A phenylalanine marks this site on the Spo0A-like sporulation initiation protein of Longibaculum muris: it belongs to a hydrophobic patch, yet sits on a helix studded with glutamates. The binder is a 120-residue nanobody.

Target sequence: MFNIRKQCVINSIKEIAKREGMTVAEVQEHFRGVIEEVRTSDDPEQQAMYCKLFGRKTPTPEEFIYVLSKQTGKVRF

Starting binder: DVQLVESGGGLVQPGGSLRLSCAASGDNISLYLMGWYRQAPGKQRELVATITGTGLTRYADSVKGRFTISRDNAKNTVYLQMNSLRPEDTAVYYCNALKIGIDGSSYNYWGQGTLVTVSS

Backbone model:
């Protein structure tokens, strides 16, 4: 994803950081932890969806948020 | 839900040291941004230090070089080592655990606080 979509996700990360009193780096690190938990999840439904969306790769926090936002907003962890 | 219990507060002379502990239960804190905040009487609560699940730390300018936040995954516990204490460090210290969902919702938990008094 290029300019506008990436910028929308970056703006969302900045908004979370400002709202919660965190740095952007802290928000990014938080989502890296979430990504690892989902990637190694024991839940077969989560594993099937993760493999469909990301294969064996580990996305960046921005890629993770972007891809999941396109899934009609129903993904939960 | 996460329950947080602080301990280690007390009375100490200026220049002294204290170590605060925050024991968590109900969930694994590895997915939480853990933090220490403090509130002196009549003042707003302020950030002291944070630590991510991966170990990235941040400190308020007023405590840099004197305070160290750390975590022990085996004990599900976060610590605040406070050295070179000053009277202005007197406050109730609170432990905080924060997790943010991908939809922007937050799950935010606080302990009951532990009093630190720095006085000669």
């Amino acid at each position: 994803m290029f300019n506008i979509r990436k910028q929308c996700v970056i703006n969302s990360i900045k908004e979370i950081a400002k709202r919660e009193g965190m740095t952007v780096a802290e928000v990014q690190e938080h989502f890296r932890g979430v990504i690892e938990e989902v990637r190694t999840s024991d839940d077969p439904e989560q594993q099937a969806m993760y493999c469909k969306l990301f294969g064996r790769k580990t996305p960046t926090p921005e890629e993770f948020i972007y891809v999941l936002s396109k899934q009609t907003g129903k993904v939960r962890f | 839900d996460v329950q947080l219990v602080e301990s280690g507060g007390g009375l100490v002379q200026p220049g002294g040291s204290l170590r605060l502990s925050c024991a968590a239960s109900g969930d694994n804190i590895s997915l939480y941004l853990m933090g220490w905040y403090r509130q002196a009487p009549g003042k707003q609560r302020e950030l002291v230090a944070t630590i991510t699940g991966t170990g990235l730390t941040r400190y308020a300018d007023s405590v840099k070089g004197r305070f160290t936040i750390s975590r022990d995954n085996a004990k599900n516990t976060v610590y605040l080592q406070m050295n070179s204490l000053r009277p202005e460090d007197t406050a109730v210290y609170y432990c905080n655990a924060l997790k943010i969902g991908i939809d922007g919702s937050s799950y935010n938990y606080w302990g009951q606080g532990t009093l630190v008094t720095v006085s000669s």

Numbering runs sequentially along each chain, not by an antibody scheme. Each variant edits the incumbent, the best binder so far. All structures and outcomes come from comparing computed models, not from measurement.

## Variant 1

Q: In CDR3, K99 grazes target H30 and S106 hydrogen-bonds to target E20. Would a variant with K99S and S106N be preferred over the incumbent?

A: No, the incumbent is predicted to bind far better. The variant has no reliable pose. Losing a positive charge near an acidic surface may matter, as may disturbing the hydrogen bond.

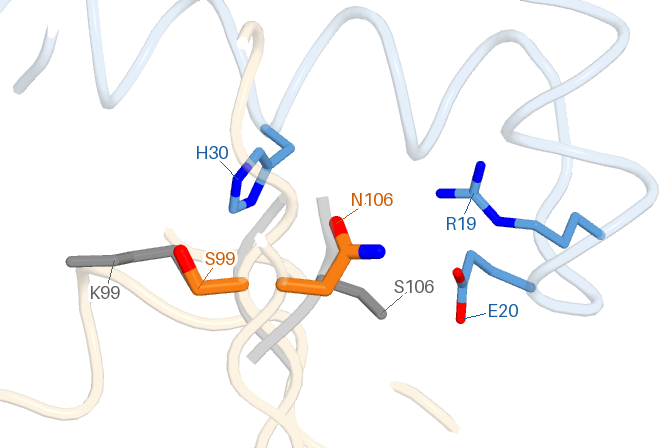
K99S and S106N, laid onto the incumbent's pose, with old side chains gray, new ones orange and target R19, E20 and H30 blue. Only one of the repeated predictions is pictured each time, with dashes for its possible hydrogen bonds; a bond that most other predictions lack is treated as absent in the text.

## Variant 2

Q: T54 in CDR2 hydrogen-bonds to target E29, while binder K99 brushes target H30. What is the predicted effect of T54K with K99E?

A: Negative. The binder's placement becomes uncertain. Lysine might seem a natural partner for glutamate, but its long side chain may not replace threonine's short-range bond, and K99E adds acid near an acidic site.

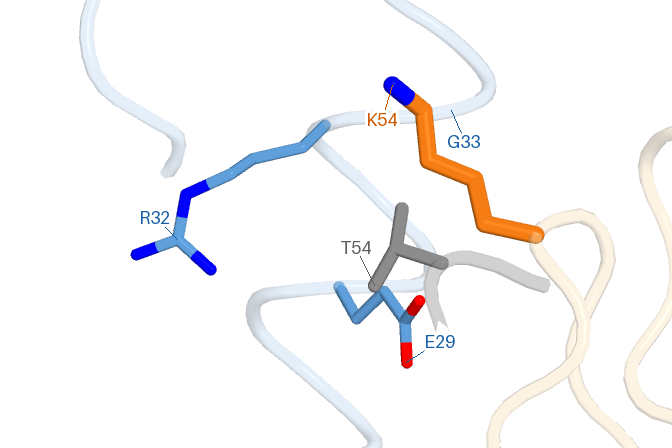
T54K beside target E29, R32 and G33.

## Variant 3

Q: L33 in CDR1 rests on target M22, and T52 in CDR2 on target E26 and E29. True or false: L33Y with T52N strengthens binding.

A: False; predicted binding gets weaker. No dependable contacts emerge. Tyrosine may be too bulky beside the methionine, or asparagine may fit less neatly than threonine.

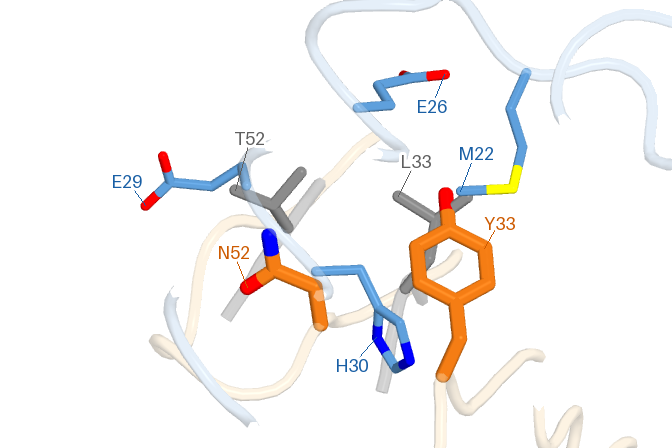
L33Y and T52N with target M22, E26, E29 and H30.

## Variant 4

Q: L31 in CDR1 lies against target V34 and E37. R58 in CDR2 touches target T23, salt-bridges to E26 and hydrogen-bonds to the G21 backbone. Were the binder to carry L31Y and R58H, how would it fare?

A: Far worse than the incumbent, by prediction, and without a settled pose. Histidine, shorter and mostly neutral, probably cannot sustain the salt bridge, though the larger tyrosine may share the blame.

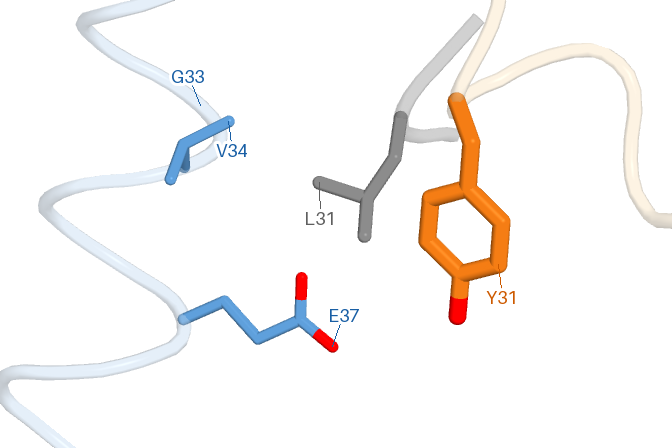
L31Y beside target G33, V34 and E37.

## Variant 5

Q: T52 in CDR2 meets target E26 and E29, and L98 in CDR3 leans on target E20. Any binding penalty from T52N with L98W?

A: Yes, a predicted penalty, with the docking left unclear. Tryptophan may crowd its neighbours. T52N has now appeared in two setbacks, but never alone.

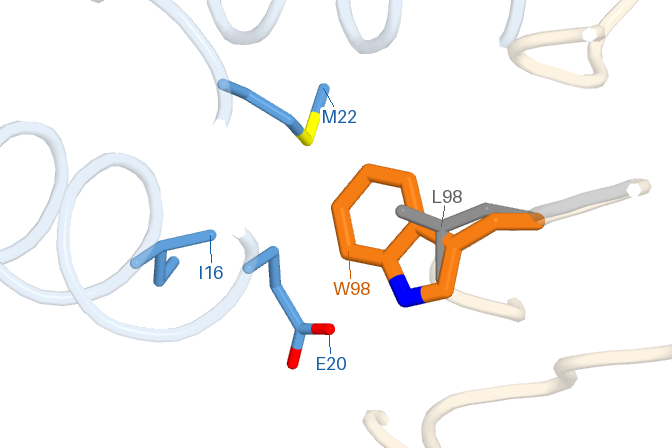
L98W, laid onto the incumbent's pose, near target I16, E20 and M22.

## Variant 6

Q: L56 in CDR2 covers target A25, E26 and E29, while binder L98 contacts target E20. Would L56D with L98R be preferred over the incumbent?

A: No, the incumbent is expected to bind far better. The model offers no trustworthy arrangement. Aspartate facing two glutamates plausibly brings repulsion, and any attraction between the arginine and target E20 fails to rescue the pair.

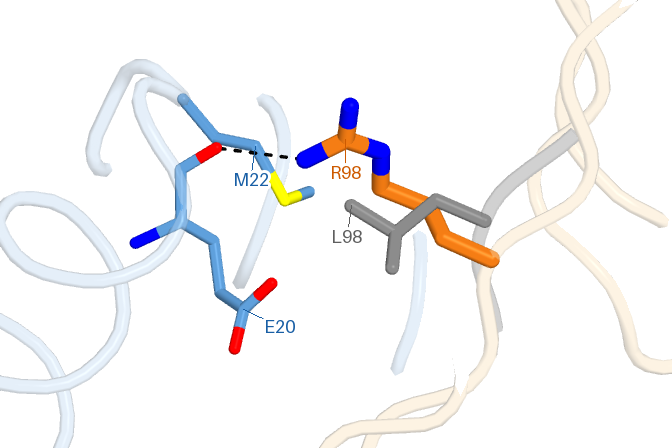
L98R beside target E20 and M22.

## Variant 7

Q: In CDR3, G101 skims target F31, and I102 nestles against target F31, F64 and L68. What is the predicted effect of G101Y with I102M?

A: Neutral. Y101 still only skims target F31, while M102 keeps the hydrophobic contacts and adds target I65. Elsewhere, binder N108 gains a hydrogen bond to target E20, and binder I100 trades packing against target M22 for H30. Gains and losses may cancel.

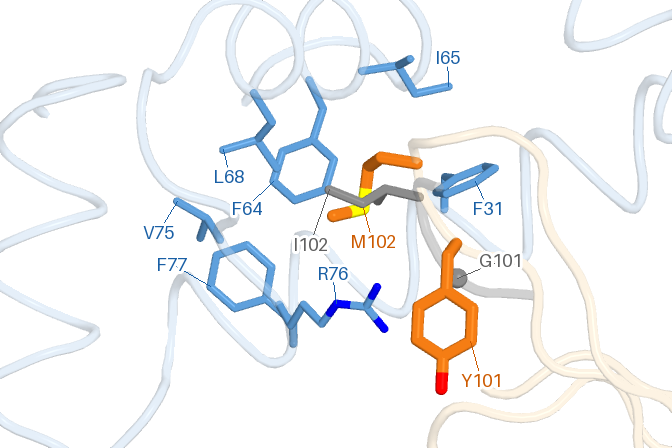
G101Y and I102M with target residues including F31, F64, I65 and L68.

## Variant 8

Q: In CDR2, T54 hydrogen-bonds to target E29, and L56 lies across target A25, E26 and E29. True or false: T54I with L56K strengthens binding.

A: False; modelled binding gets much weaker, and no pose is convincing. Isoleucine lacks the bonding hydroxyl, and lysine, despite its complementary charge, may not reproduce leucine's packing.

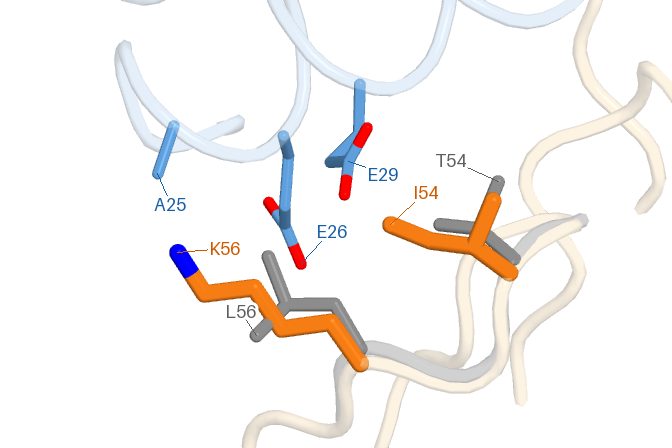
T54I and L56K, laid onto the incumbent's pose, with target A25, E26 and E29.

## Variant 9

Q: The same CDR2 pair faces target A25, E26 and E29. Were the binder to carry T54S and L56D, how would it fare?

A: It is predicted to fare far worse than the incumbent, with no clear binding position. Serine retains a hydroxyl, so suspicion falls mainly on the aspartate among glutamates, although neither edit is tested alone.

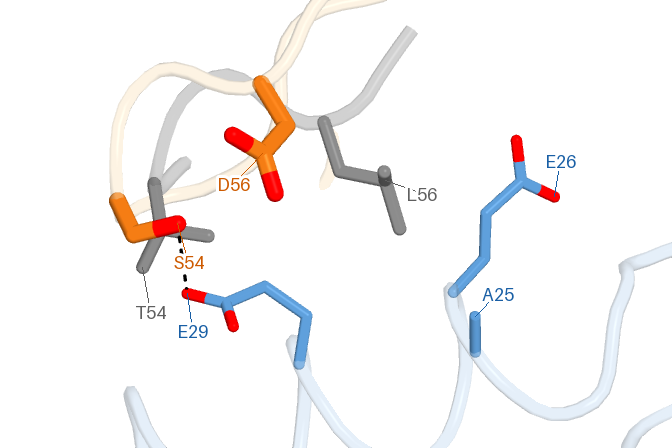
T54S and L56D facing target A25, E26 and E29.

## Variant 10

Q: In CDR3, G101 lightly touches target F31, and S106 hydrogen-bonds to target E20. Any binding penalty from G101S with S106R?

A: None is predicted, and no bonus either. S101 remains marginal, R106 lies against target E20 and forms a salt bridge, and binder I102 picks up target I65. The salt bridge may simply stand in for the old hydrogen bond.

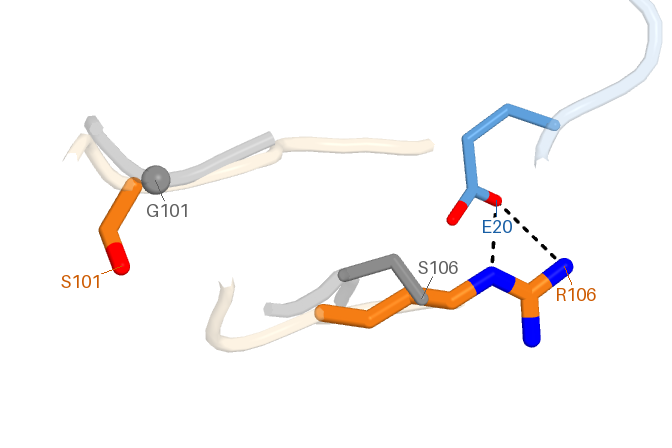
G101S and S106R with target E20.

## Variant 11

Q: Target E20 receives both packing from L98 and a hydrogen bond from S106 in CDR3. Would L98I with S106Y be preferred over the incumbent?

A: No, predicted binding strongly favors the incumbent. The variant cannot be placed with confidence. Isoleucine's branching near the backbone or tyrosine's rigid ring may fit poorly here.

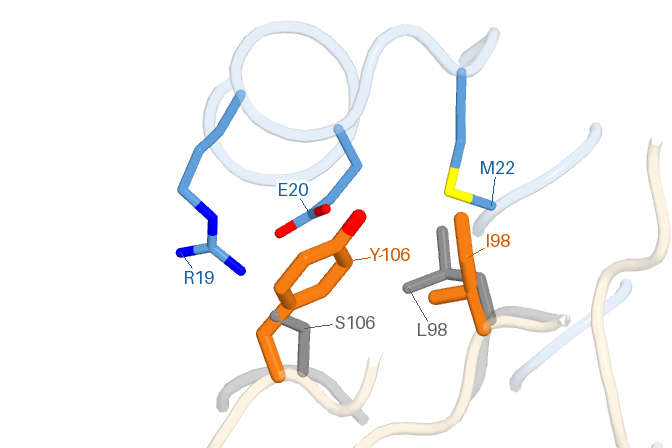
L98I and S106Y, laid onto the incumbent's pose, near target R19, E20 and M22.

## Variant 12

Q: L31 in CDR1 contacts target V34 and E37, and L56 in CDR2 contacts target A25, E26 and E29. What is the computed effect of L31D with L56W?

A: Negative. The pose is doubtful, but aspartate would replace hydrophobic contact with a charge that target E37 should repel. Tryptophan may also be oversized for its place.

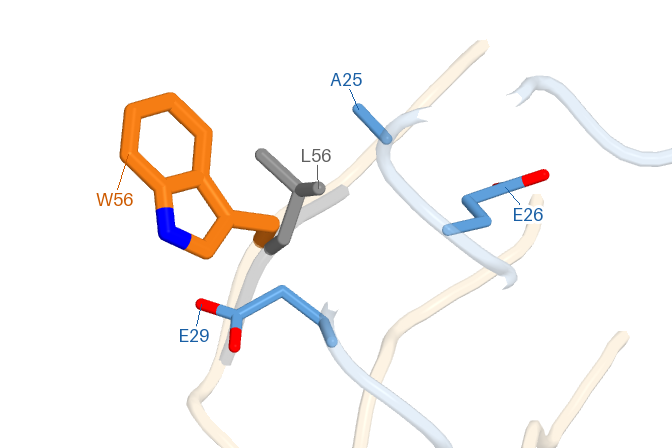
L56W, laid onto the incumbent's pose, beside target A25, E26 and E29.

## Variant 13

Q: R58 in CDR2 engages target G21, T23 and E26, while S106 in CDR3 bonds to target E20. True or false: R58P with S106E strengthens binding.

A: False; binding is expected to weaken. No firm pose results. Proline cannot make arginine's salt bridge and may distort the backbone, while the new glutamate probably repels target E20.

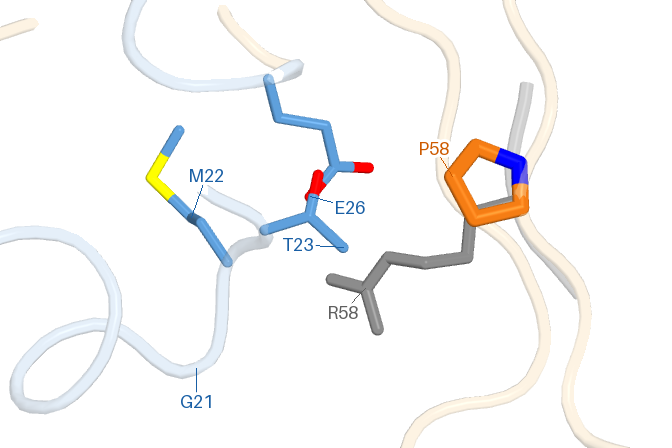
R58P, laid onto the incumbent's pose, with target G21, M22, T23 and E26.

## Variant 14

Q: N28 in CDR1 has no lasting target contact, and I102 in CDR3 sits against target F31, F64 and L68. Were the binder to carry N28R and I102V, how would it fare?

A: Better than the incumbent, the model predicts, and both edits carry forward. R28 forms a salt bridge with target E37, which binder S30 now also touches. V102 keeps target F64 and L68 but loses F31. The new charge pair seems the likelier source of the gain, though it is not isolated.

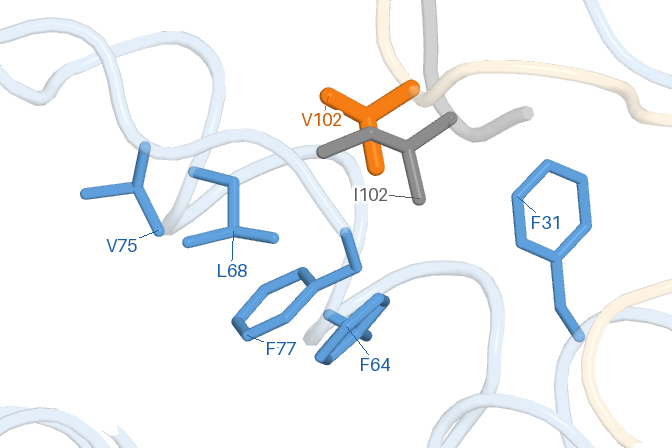
I102V with target F31, F64, L68, V75 and F77.

## Variant 15

Q: R58 in CDR2 pairs with target E26 and bonds to the G21 backbone, while the backbone of G104 in CDR3 bonds to target R19. Any binding penalty from R58K with G104Q?

A: None; the prediction is a bonus, and this variant becomes the incumbent. K58 preserves arginine's interactions. Q104 keeps the backbone bond and adds packing and a hydrogen bond with target S12. That may outweigh losses elsewhere, including the bond from binder T50 to target E26, but either edit could be responsible.

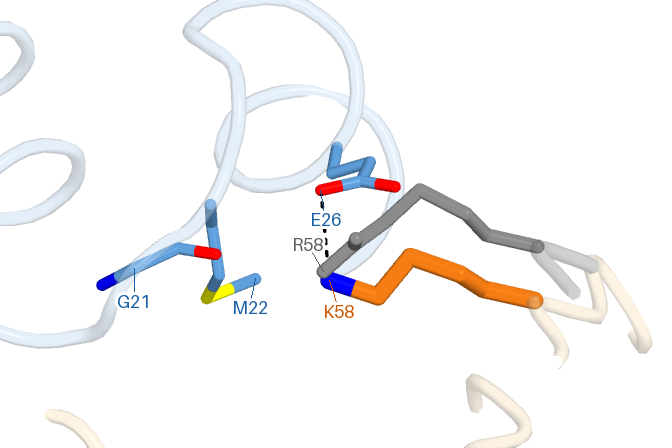
R58K beside target G21, M22 and E26.

## Variant 16

Q: S30 in CDR1 hydrogen-bonds to target E37, and V102 in CDR3 now touches target I65 and L68. Would S30R with V102I be preferred over the incumbent?

A: Yes, it is predicted to bind better, so both edits are kept. R30 lies along target E36 and E37, salt-bridging to the latter, and the restored I102 regains target F31. Charge pairing and fuller hydrophobic packing may both contribute.

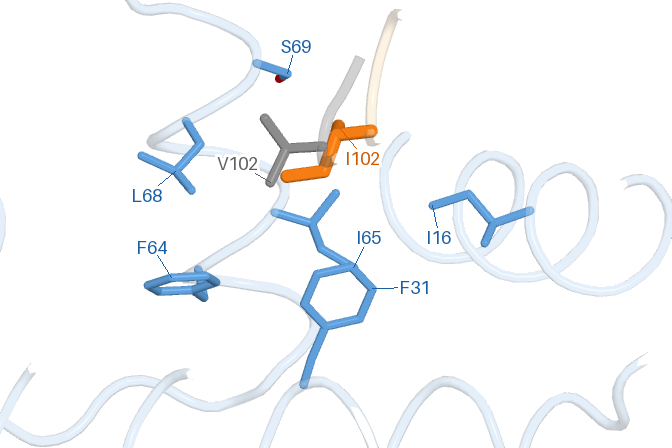
V102I among target I16, F31, F64, I65, L68 and S69.

## Variant 17

Q: In CDR3, I100 presses against target M22, H30 and F31, while Q104 now only brushes target R19 and R76. What is the predicted effect of I100L with Q104G?

A: Negative, and strongly so. L100 keeps target H30 and F31 but exchanges M22 for I16 and E20. A backbone bond to target R19 appears at binder G104 and disappears at G101. The loop may be reseated less favorably, though these contacts hardly explain so large a drop.

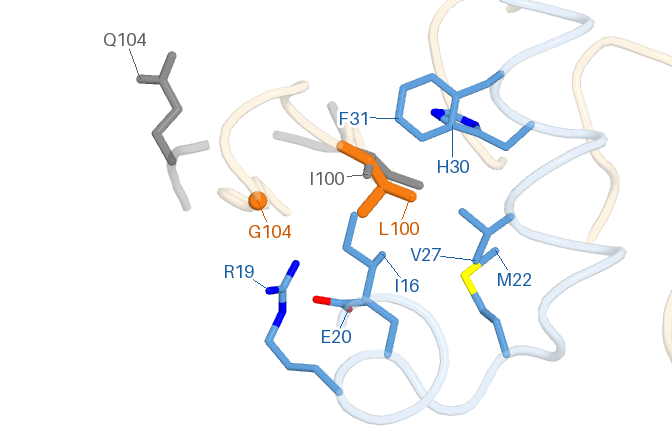
I100L and Q104G with target residues including I16, R19, E20, M22, H30 and F31.

## Variant 18

Q: L33 in CDR1 touches target M22, and I102 in CDR3 touches target F31, I65 and L68. True or false: L33A with I102L strengthens binding.

A: False; computed binding gets weaker. A33 gives up target M22 and makes a backbone hydrogen bond to target H30, while L102 keeps the same partners. Lost packing on the methionine is a plausible cause, though leucine's different shape at 102 could also count.

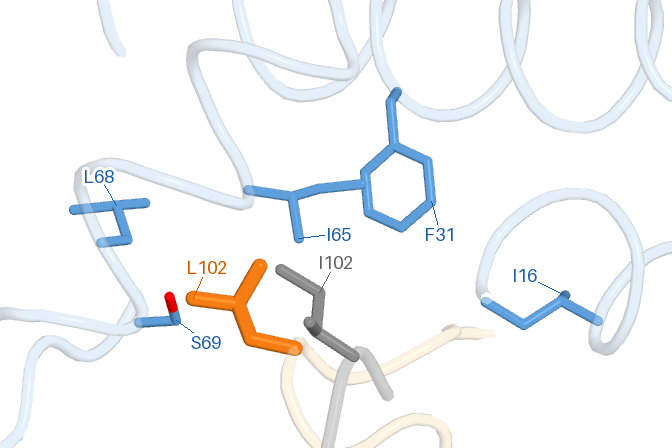
I102L among target I16, F31, I65, L68 and S69.

## Variant 19

Q: In CDR1, R30 contacts target E36 and salt-bridges to E37, while Y32 grazes target H30. Were the binder to carry R30Y and Y32W, how would it fare?

A: It is expected to do far worse than the incumbent, and its pose is unresolved. Removing the salt bridge probably hurts, and the larger tryptophan may disturb the loop.

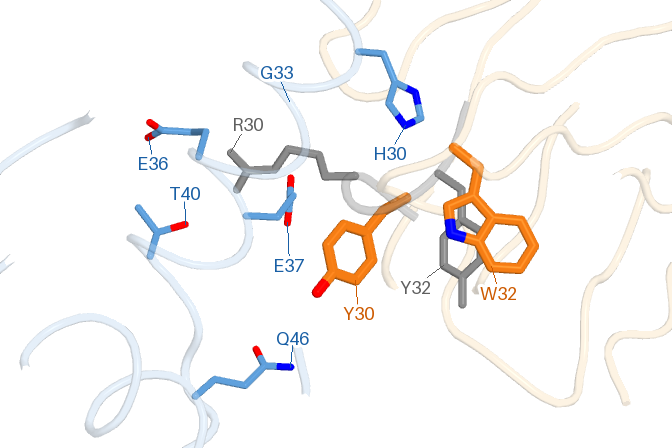
R30Y and Y32W with target residues including H30, E36 and E37.

## The final design

The best design is variant 16, predicted to bind far better than the start and modelled with a confident interface. It carries N28R, S30R, R58K and G104Q, with position 102 back at isoleucine.

Final sequence: DVQLVESGGGLVQPGGSLRLSCAASGDRIRLYLMGWYRQAPGKQRELVATITGTGLTKYADSVKGRFTISRDNAKNTVYLQMNSLRPEDTAVYYCNALKIGIDQSSYNYWGQGTLVTVSS

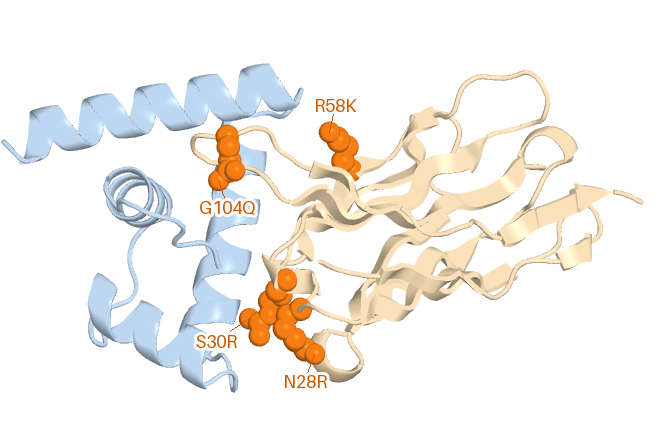
The final complex, with the target pale blue, the binder pale orange and side chains that differ from the start as orange spheres.

## What the target wants

The predictions favor positive charges that can reach the target's glutamates: arginines at binder positions 28 and 30 for target E37, and lysine or arginine at 58 for target E26. At binder 106, either serine or arginine can serve target E20.

They also favor aliphatic packing, with binder I100 and I102 around target F31, L33 on target M22 and L31 on target V34. Binder position 102 accepts some hydrophobic variety, and 101 tolerates serine or tyrosine. Q104 belongs to the best design, but its final contacts do not show a clear role.

Because edits come in pairs, the cautions are inferences. Every variant altering binder T52, T54, L56 or L98 loses ground, even with a positive replacement, so shape appears to matter alongside charge. The predictions favor keeping those threonines and leucines, and avoiding acidic side chains opposite the glutamates or large aromatic rings in place of the interface leucines.